# A nanobody against a helix and strand of an AsnC family regulator

The nanobody covers a surface of a bacterial AsnC family transcriptional regulator where a helix runs beside a strand. The helix presents hydrophobic side chains among basic and polar ones, while the strand offers backbone groups for hydrogen bonding.

Target sequence: MKKTHLKILSILQTDGKASYAEIGKKVGLSTSSVQKAIKEMERENVVKGYKADINLEKLGFDLIALFLIKANGPHIRRIVKSLKKDRSLEFVYEITGEYDIATMGKFRNRKTMNKKIKELLNDRNIESTNTSIVLSIEKEERNLDFLKEQ

Starting nanobody: QVQLVESGGGLVQAGGSLRLACIASGRTPSLFAMAWFRQAPGKEREFVAAITLSDGTTYYGESVKGRFTISRDNAKNTVYLQMNRLKPEDTAVYFCAAMAVEGFSPRDEENYAFWGQGTQVTVSS

The two are predicted to dock like this:
């Protein structure tokens, strides 16, 4: 990956509405060169799309549960398939260790959260769950420093 | 498939004792607490007692403290409520409830996802 492409991505990561001209000023490229680079990264699926960063707490989704799920036998894929369709879940990760799946739900009230808990514990593919409430969000952002030497 | 079945309710004279049992089945390792709530006719549901299933910590409502004792038998997945020195005001339907979320207050009924059908306790004067 070219260093100038990484610089363009760093800007887009925090300001997805930045104009090609604004980006060009910051990275030392012409507007047309920035456009060409971004179009290339979109074609290559390096830039997967553009989305608003929405404050879900202001929409009333301030009850947050972290679910750790242990599958019955070989049923992880069936559980993942079902969870991927659930729009109340922010992510679904298959993990190592005692539990097989980690996921996080955001809810407007205890009734909807309890409904999800019941769904999980009534699923025959699920052996057990460990559910924790998130007391506060201290950091939740996609702003990885991919310019830093690791 | 978590299910809660209460038993042990009935009619008792004031000053008497009664022992309620709640048997849990299903995904019981996912439960963090079990509790008893009660509802008298025309009144809001009231917290009675709770026990955490990991360490056995107990909680009591002020109106029952010192008279009621909650306990557990982990081998039988059963929680008991021993009710002593019963008063007519203890007359209510008693509900067993189970919580599957670690860290919530065991006193708040909104934190309990699973509920039994209830058992009637009637204390005559």
């Amino acid at each position: 990956m070219k260093k100038t492409h990484l610089k363009i991505l760093s800007i887009l990561q925090t300001d997805g509405k930045a104009s090609y001209a604004e980006i060009g000023k910051k990275v030392g490229l012409s507007t047309s060169s920035v456009q060409k680079a971004i179009k290339e990264m979109e074609r290559e699926n390096v830039v997967k799309g553009y989305k608003a960063d929405i404050n879900l707490e202001k929409l009333g989704f301030d009850l947050i549960a972290l679910f750790l799920i242990k599958a019955n036998g070989p049923h992880i894929r069936r559980i993942v398939k079902s969870l991927k369709k659930d729009r109340s879940l922010e992510f679904v990760y298959e993990i190592t260790g005692e539990y097989d799946i980690a996921t996080m739900g955001k809810f407007r009230n205890r009734k909807t959260m309890n409904k999800k808990i019941k769904e999980l514990l009534n699923d025959r593919n699920i052996e057990s769950t460990n559910t924790s409430i998130v007391l506060s969000i201290e950091k939740e952002e996609r702003n990885l420093d991919f310019l830093k030497e690791q | 498939q978590v299910q809660l079945v209460e038993s042990g309710g009935g009619l008792v004279q004031a000053g008497g004792s009664l022992r309620l049992a709640c048997i849990a089945s299903g995904r019981t390792p996912s439960l963090f607490a079990m509790a008893w709530f009660r509802q008298a006719p025309g009144k809001e549901r009231e917290f009675v007692a709770a026990i955490t299933l990991s360490d056995g910590t107990t909680y009591y409502g002020e109106s029952v403290k010192g008279r009621f004792t909650i306990s557990r038998d982990n081998a039988k997945n059963t929680v008991y409520l021993q009710m002593n020195r019963l008063k007519p005001e203890d007359t209510a339907v008693y509900f067993c409830a189970a919580m599957a979320v670690e860290g919530f207050s065991p006193r708040d009924e909104e934190n309990y996802a699973f509920w039994g059908q209830g058992t009637q306790v009637t204390v005559s004067s």

Numbering is sequential along each chain and follows no antibody scheme. All structures and outcomes here are computed, and none is measured. Each step modifies the template, the best design so far, and is ranked against it.

## CDR3 along the helix

Step 1 makes F104→Y/Y112→L, and the variant ranks worse. In the template, F104 rests against target R110, M113 and I133, while binder Y112 only grazes target N114. The variant has no reliable pose. A tyrosine hydroxyl may sit poorly beside methionine and isoleucine, but either substitution could be responsible.

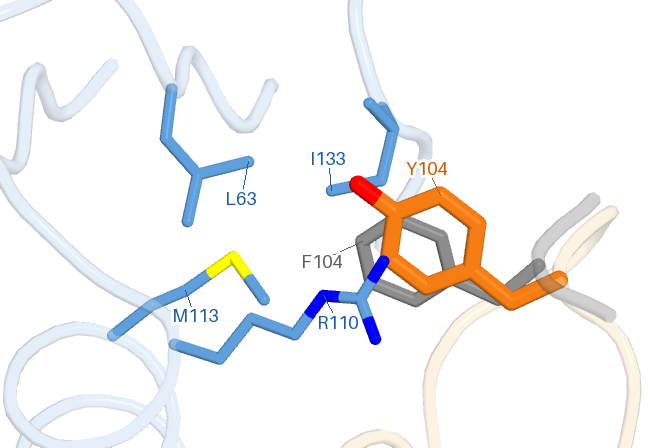
Binder F104→Y is shown with the old side chain in gray, the new one in orange, and target L63, R110, M113 and I133 in blue. These views use one predicted model apiece and draw its polar contacts as dashes; some don't hold up in repeat predictions, and the text doesn't count them.

With Y112→W/F114→G, step 2 ranks far worse. The ring of binder F114 lies across target I117, K118 and L121. Glycine removes that hydrophobic cover, and tryptophan adds bulk at a position that hardly meets the target. The variant cannot be placed with confidence, plausibly because of the missing ring, though that loss is not tested alone.

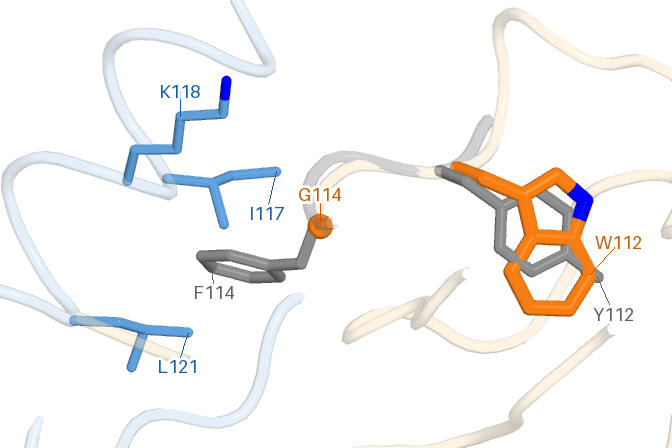
Binder Y112→W/F114→G is laid onto the template's pose beside target I117, K118 and L121.

## Charged positions in CDR1 and CDR3

Step 3, R27→N/E102→Q, ranks better and becomes the template. Binder R27 hydrogen-bonds to the backbone of target L121, D123 and I126, and touches target L121 and E127. The shorter asparagine keeps just the contact with L121 and the bond to I126. Binder Q102 pairs backbone to backbone with target T131, as the glutamate does. Both new side chains are neutral amides, but the contacts do not explain the gain.

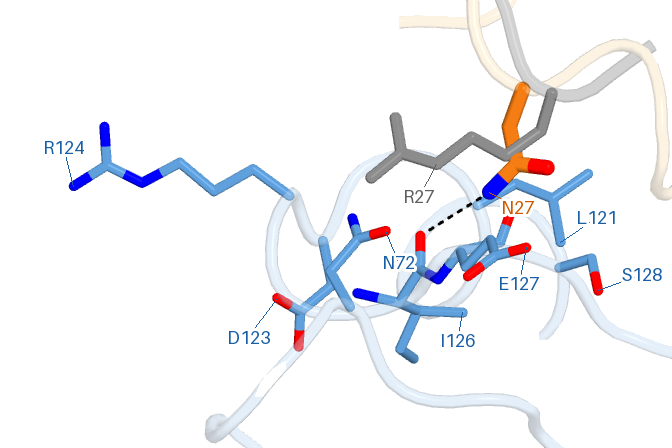
Binder R27→N appears with nearby target residues, including L121, D123, I126 and E127.

The pair D108→N/E110→F in step 4 ranks far worse. Binder D108 and E110 each form a salt bridge with target R110, and the backbone of binder E110 bonds to target N114. Neither replacement is charged, and no dependable pose emerges. The likely cost is that the target arginine loses its acidic partners.

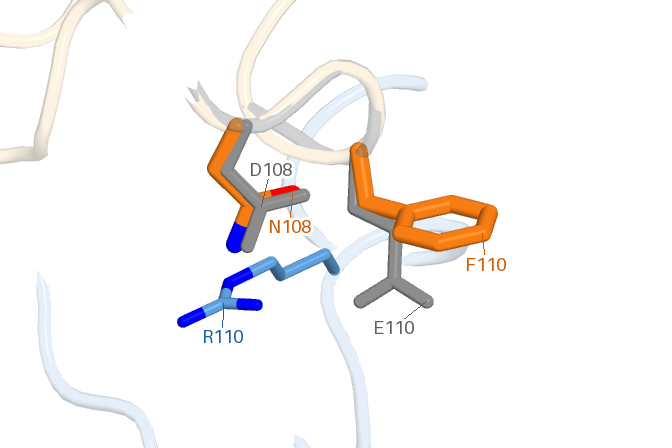
Binder D108→N/E110→F is laid onto the template's pose next to target R110.

## CDR1 between helix and strand

Step 5 tries S30→L alone, which ranks far worse. Binder S30 fits against target L121 and T129, hydrogen-bonding to both the backbone and the side chain of that threonine. Leucine is larger and has no hydroxyl, so crowding and lost hydrogen bonding are both plausible causes. Its own placement is too uncertain to interpret.

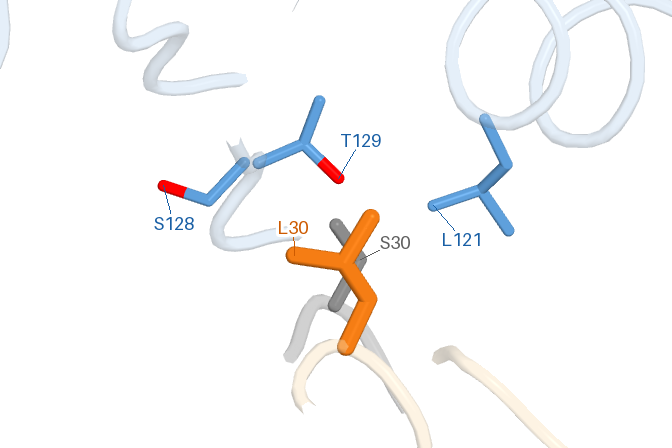
Binder S30→L is drawn with target L121, S128 and T129.

In step 6, S30→R/A100→F ranks far worse. Arginine puts a long, charged chain where the serine bonds to target T129. Phenylalanine puts a ring where binder A100 only brushes target I117, L121 and T131. Either could be too bulky, and without a trustworthy pose their effects cannot be told apart.

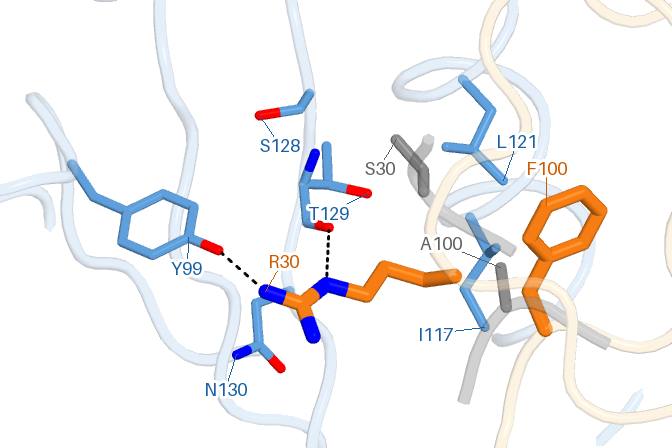
Binder S30→R/A100→F is shown among target residues including I117, L121, T129 and N130.

## CDR3 around the helix's basic and hydrophobic residues

Step 7 introduces A113→E/F114→Y and ranks far worse. Binder A113 sits against target N114 and K118, and binder F114 covers target I117, K118 and L121. Glutamate could in principle pair with the lysine, but there is no reliable pose to support this. Both substitutions add polar groups, which may be costly to bury against the helix.

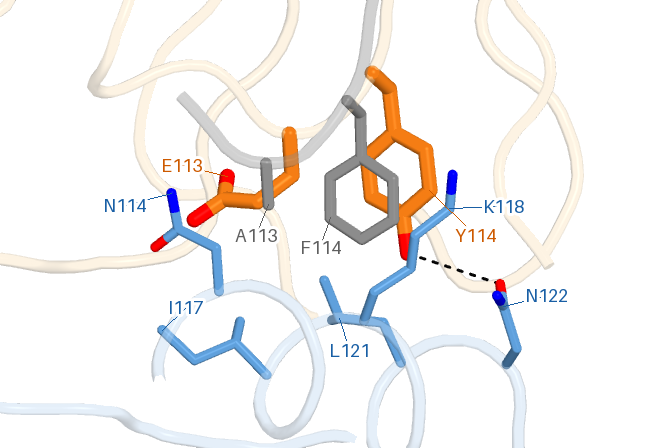
Binder A113→E/F114→Y appears beside target N114, I117, K118, L121 and N122.

For F104→Y/Y112→V, step 8, the ranking is far worse. In this template F104 contacts target L63, M113 and I133, all hydrophobic, while binder Y112 still only skims target N114. The variant's pose is uncertain. Tyrosine at binder position 104 is again a suspect, but as in step 1 it arrives together with loss of the Y112 ring, which might support the loop itself.

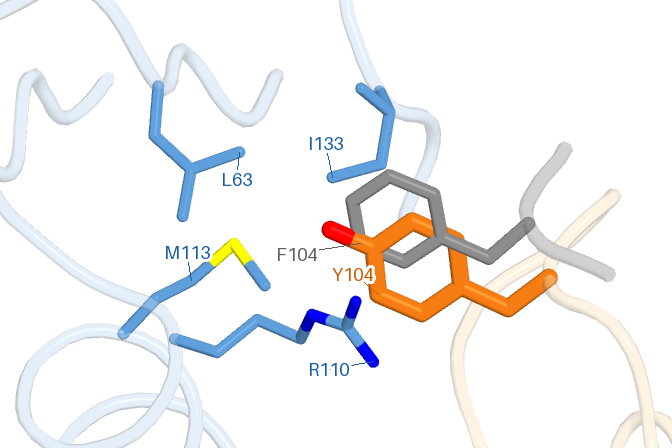
Binder F104→Y is drawn with target L63, R110, M113 and I133.

Step 9 lengthens an amide with N111→Q, and the design ranks worse. Binder N111 both touches target R110 and hydrogen-bonds to it. Glutamine stays in contact but loses the bond, and binder F104 also loses its contact with target L63. The extra methylene probably carries the amide out of position.

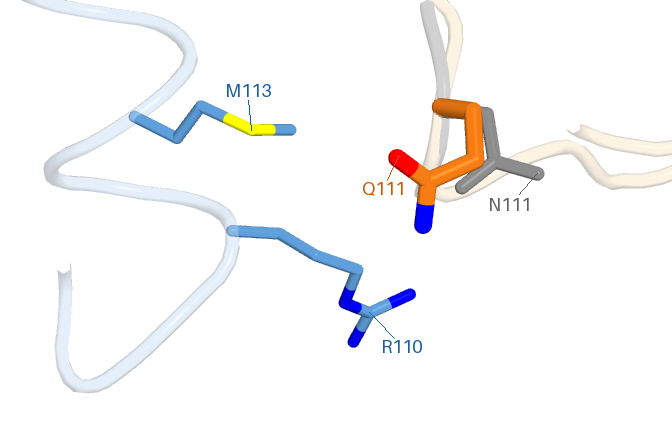
Binder N111→Q is shown next to target R110 and M113.

## CDR1 and CDR3 near target L121 and I133

N27→R/V101→T, in step 10, ranks far worse. Binder N27 touches target L121 and bonds to the backbone of target I126, while binder V101 lies against target I117, T131 and I133. The variant yields no credible pose. Since the starting design accommodates R27, suspicion leans toward threonine bringing a hydroxyl between the target isoleucines, though the step does not isolate it.

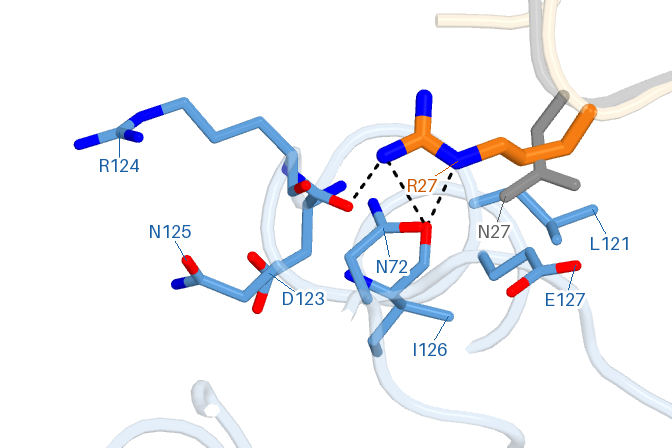
Binder N27→R appears with target residues including L121, D123, I126 and E127.

Step 11 combines L31→F/F104→L, ranks better, and is carried forward. Binder L31 scarcely reaches target L121, whereas F31 packs against it. Binder L104 keeps the contact with target I133 but gives up target L63 and M113. Elsewhere, binder V2 gains a backbone hydrogen bond to target N122, binder A113 reaches target I117, and binder N111 no longer packs against target R110. Fuller burial of target L121 may outweigh the losses, but the credit belongs to the pair.

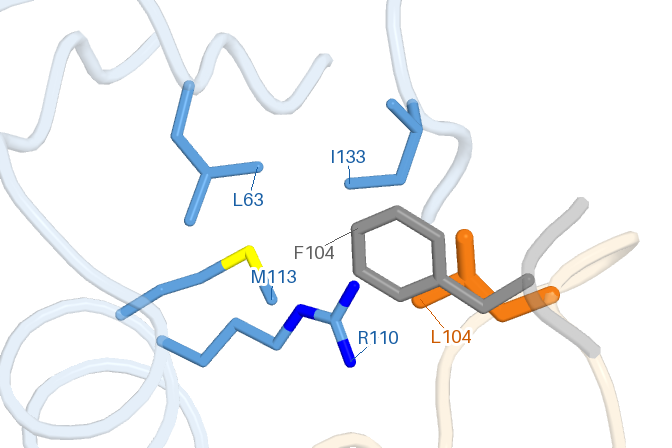
Binder F104→L is shown with target L63, R110, M113 and I133.

With V101→A, step 12 ranks better and supplies the new template. The valine touches target T131 and I133, and the alanine only I133. Next door, binder Q102 gains a further hydrogen bond to the backbone of target T131 and a backbone-to-backbone bond with target I133. The smaller side chain appears to let CDR3 settle along the strand, trading a little packing for closer backbone pairing.

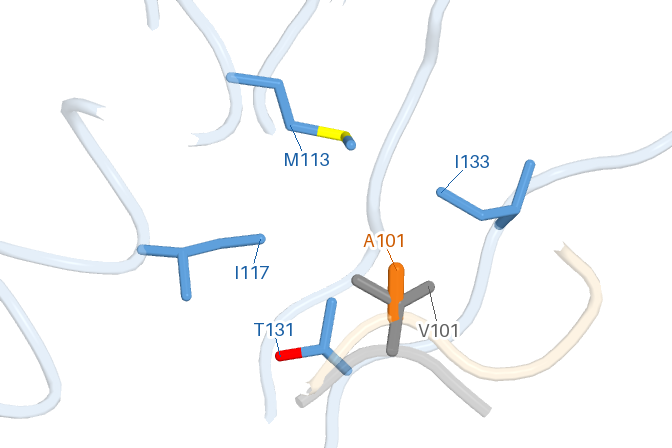
Binder V101→A is drawn beside target M113, I117, T131 and I133.

## The helix face and the strand edge

Step 13 makes A113→L, which ranks worse. Leucine meets the same target residues as alanine: N114, I117 and K118. Binder A100 gains contact with target L121, and the backbone of binder E110 bonds to target R110. However, binder N27 loses its bond to the backbone of target E127, and binder Q102 loses its bond to target N130 and its added bond to the target T131 backbone. Extra bulk at the helix seems to shift the binder at the strand's expense.

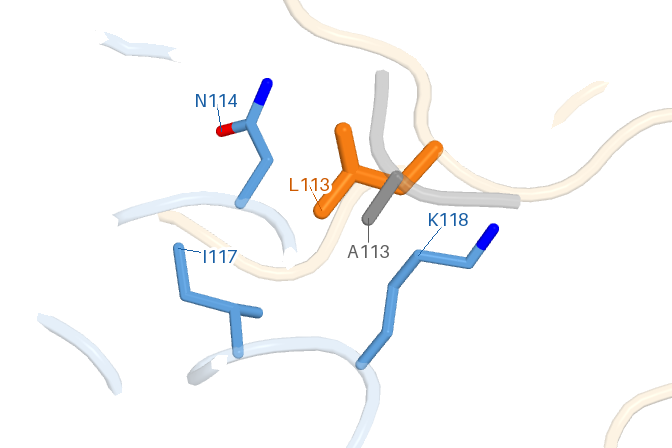
Binder A113→L appears against target N114, I117 and K118.

The variant in step 14, S30→T/Y112→F, ranks far worse. Threonine retains a hydroxyl and touches target L121, S128 and T129, yet makes neither of the serine's hydrogen bonds to T129. Binder Q102 also loses the bonds gained in step 12. Binder F112, like the tyrosine, only grazes target N114. The contacts suggest that threonine's extra methyl disturbs the fit along the strand, although F112 may contribute.

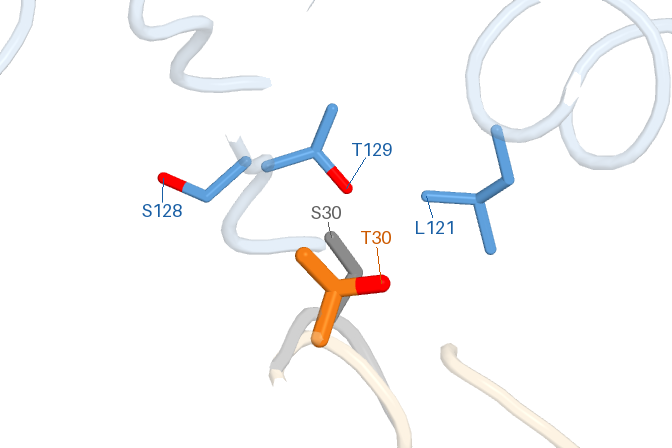
Binder S30→T is shown with target L121, S128 and T129.

In step 15, Q102→L ranks worse. Leucine preserves the backbone pairing with target T131 and I133, and binder A101 gains contact with target T131. Lost are the glutamine's other hydrogen bonds, to target N130 and the T131 backbone. The amide thus seems to add something that a hydrophobic side chain cannot replace.

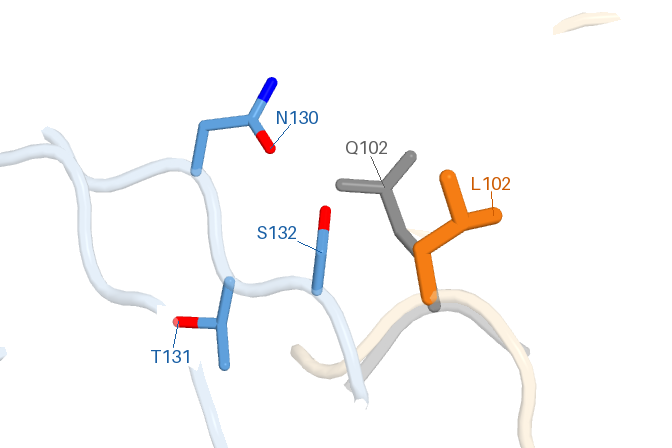
Binder Q102→L is drawn beside target N130, T131 and S132.

## The whole interface

The best design is the template from step 12. It carries R27→N/L31→F/V101→A/E102→Q/F104→L, ranks far better than the starting nanobody, and has a confidently predicted interface.

Final nanobody: QVQLVESGGGLVQAGGSLRLACIASGNTPSFFAMAWFRQAPGKEREFVAAITLSDGTTYYGESVKGRFTISRDNAKNTVYLQMNRLKPEDTAVYFCAAMAAQGLSPRDEENYAFWGQGTQVTVSS

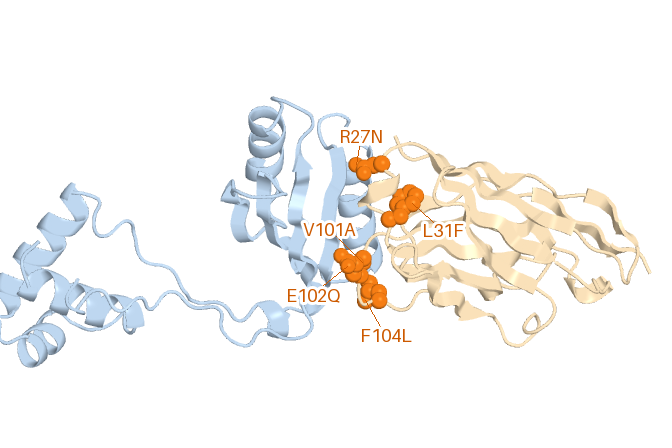
The whole final complex shows the target in pale blue, the binder in pale orange, and side chains that differ from the start as orange spheres.

Along the target strand, the predictions favor small side chains and well-placed hydrogen bonds. Serine at binder position 30 bonds to target T129, alanine at 101 appears to leave room for backbone pairing with target T131 and I133, and glutamine at 102 adds bonds through its amide. Binder N27 engages the target backbone at I126 and E127.

On the helix, they favor hydrophobic cover for target I117 and L121, shared among binder V2, F31, F114 and a small A113. Target R110 is best met by acidic binder D108 and E110, with the short amide of N111 alongside. Leucine at binder position 104 suffices against target I133, at least in combination with F31.

The predictions disfavor extra bulk at binder positions 30 and 113, a longer amide at 111, and leucine at 102. On the weaker evidence of paired substitutions, they also argue against removing the acids at 108 and 110, stripping the ring from 114, or adding hydroxyls at 101, 104 and 114.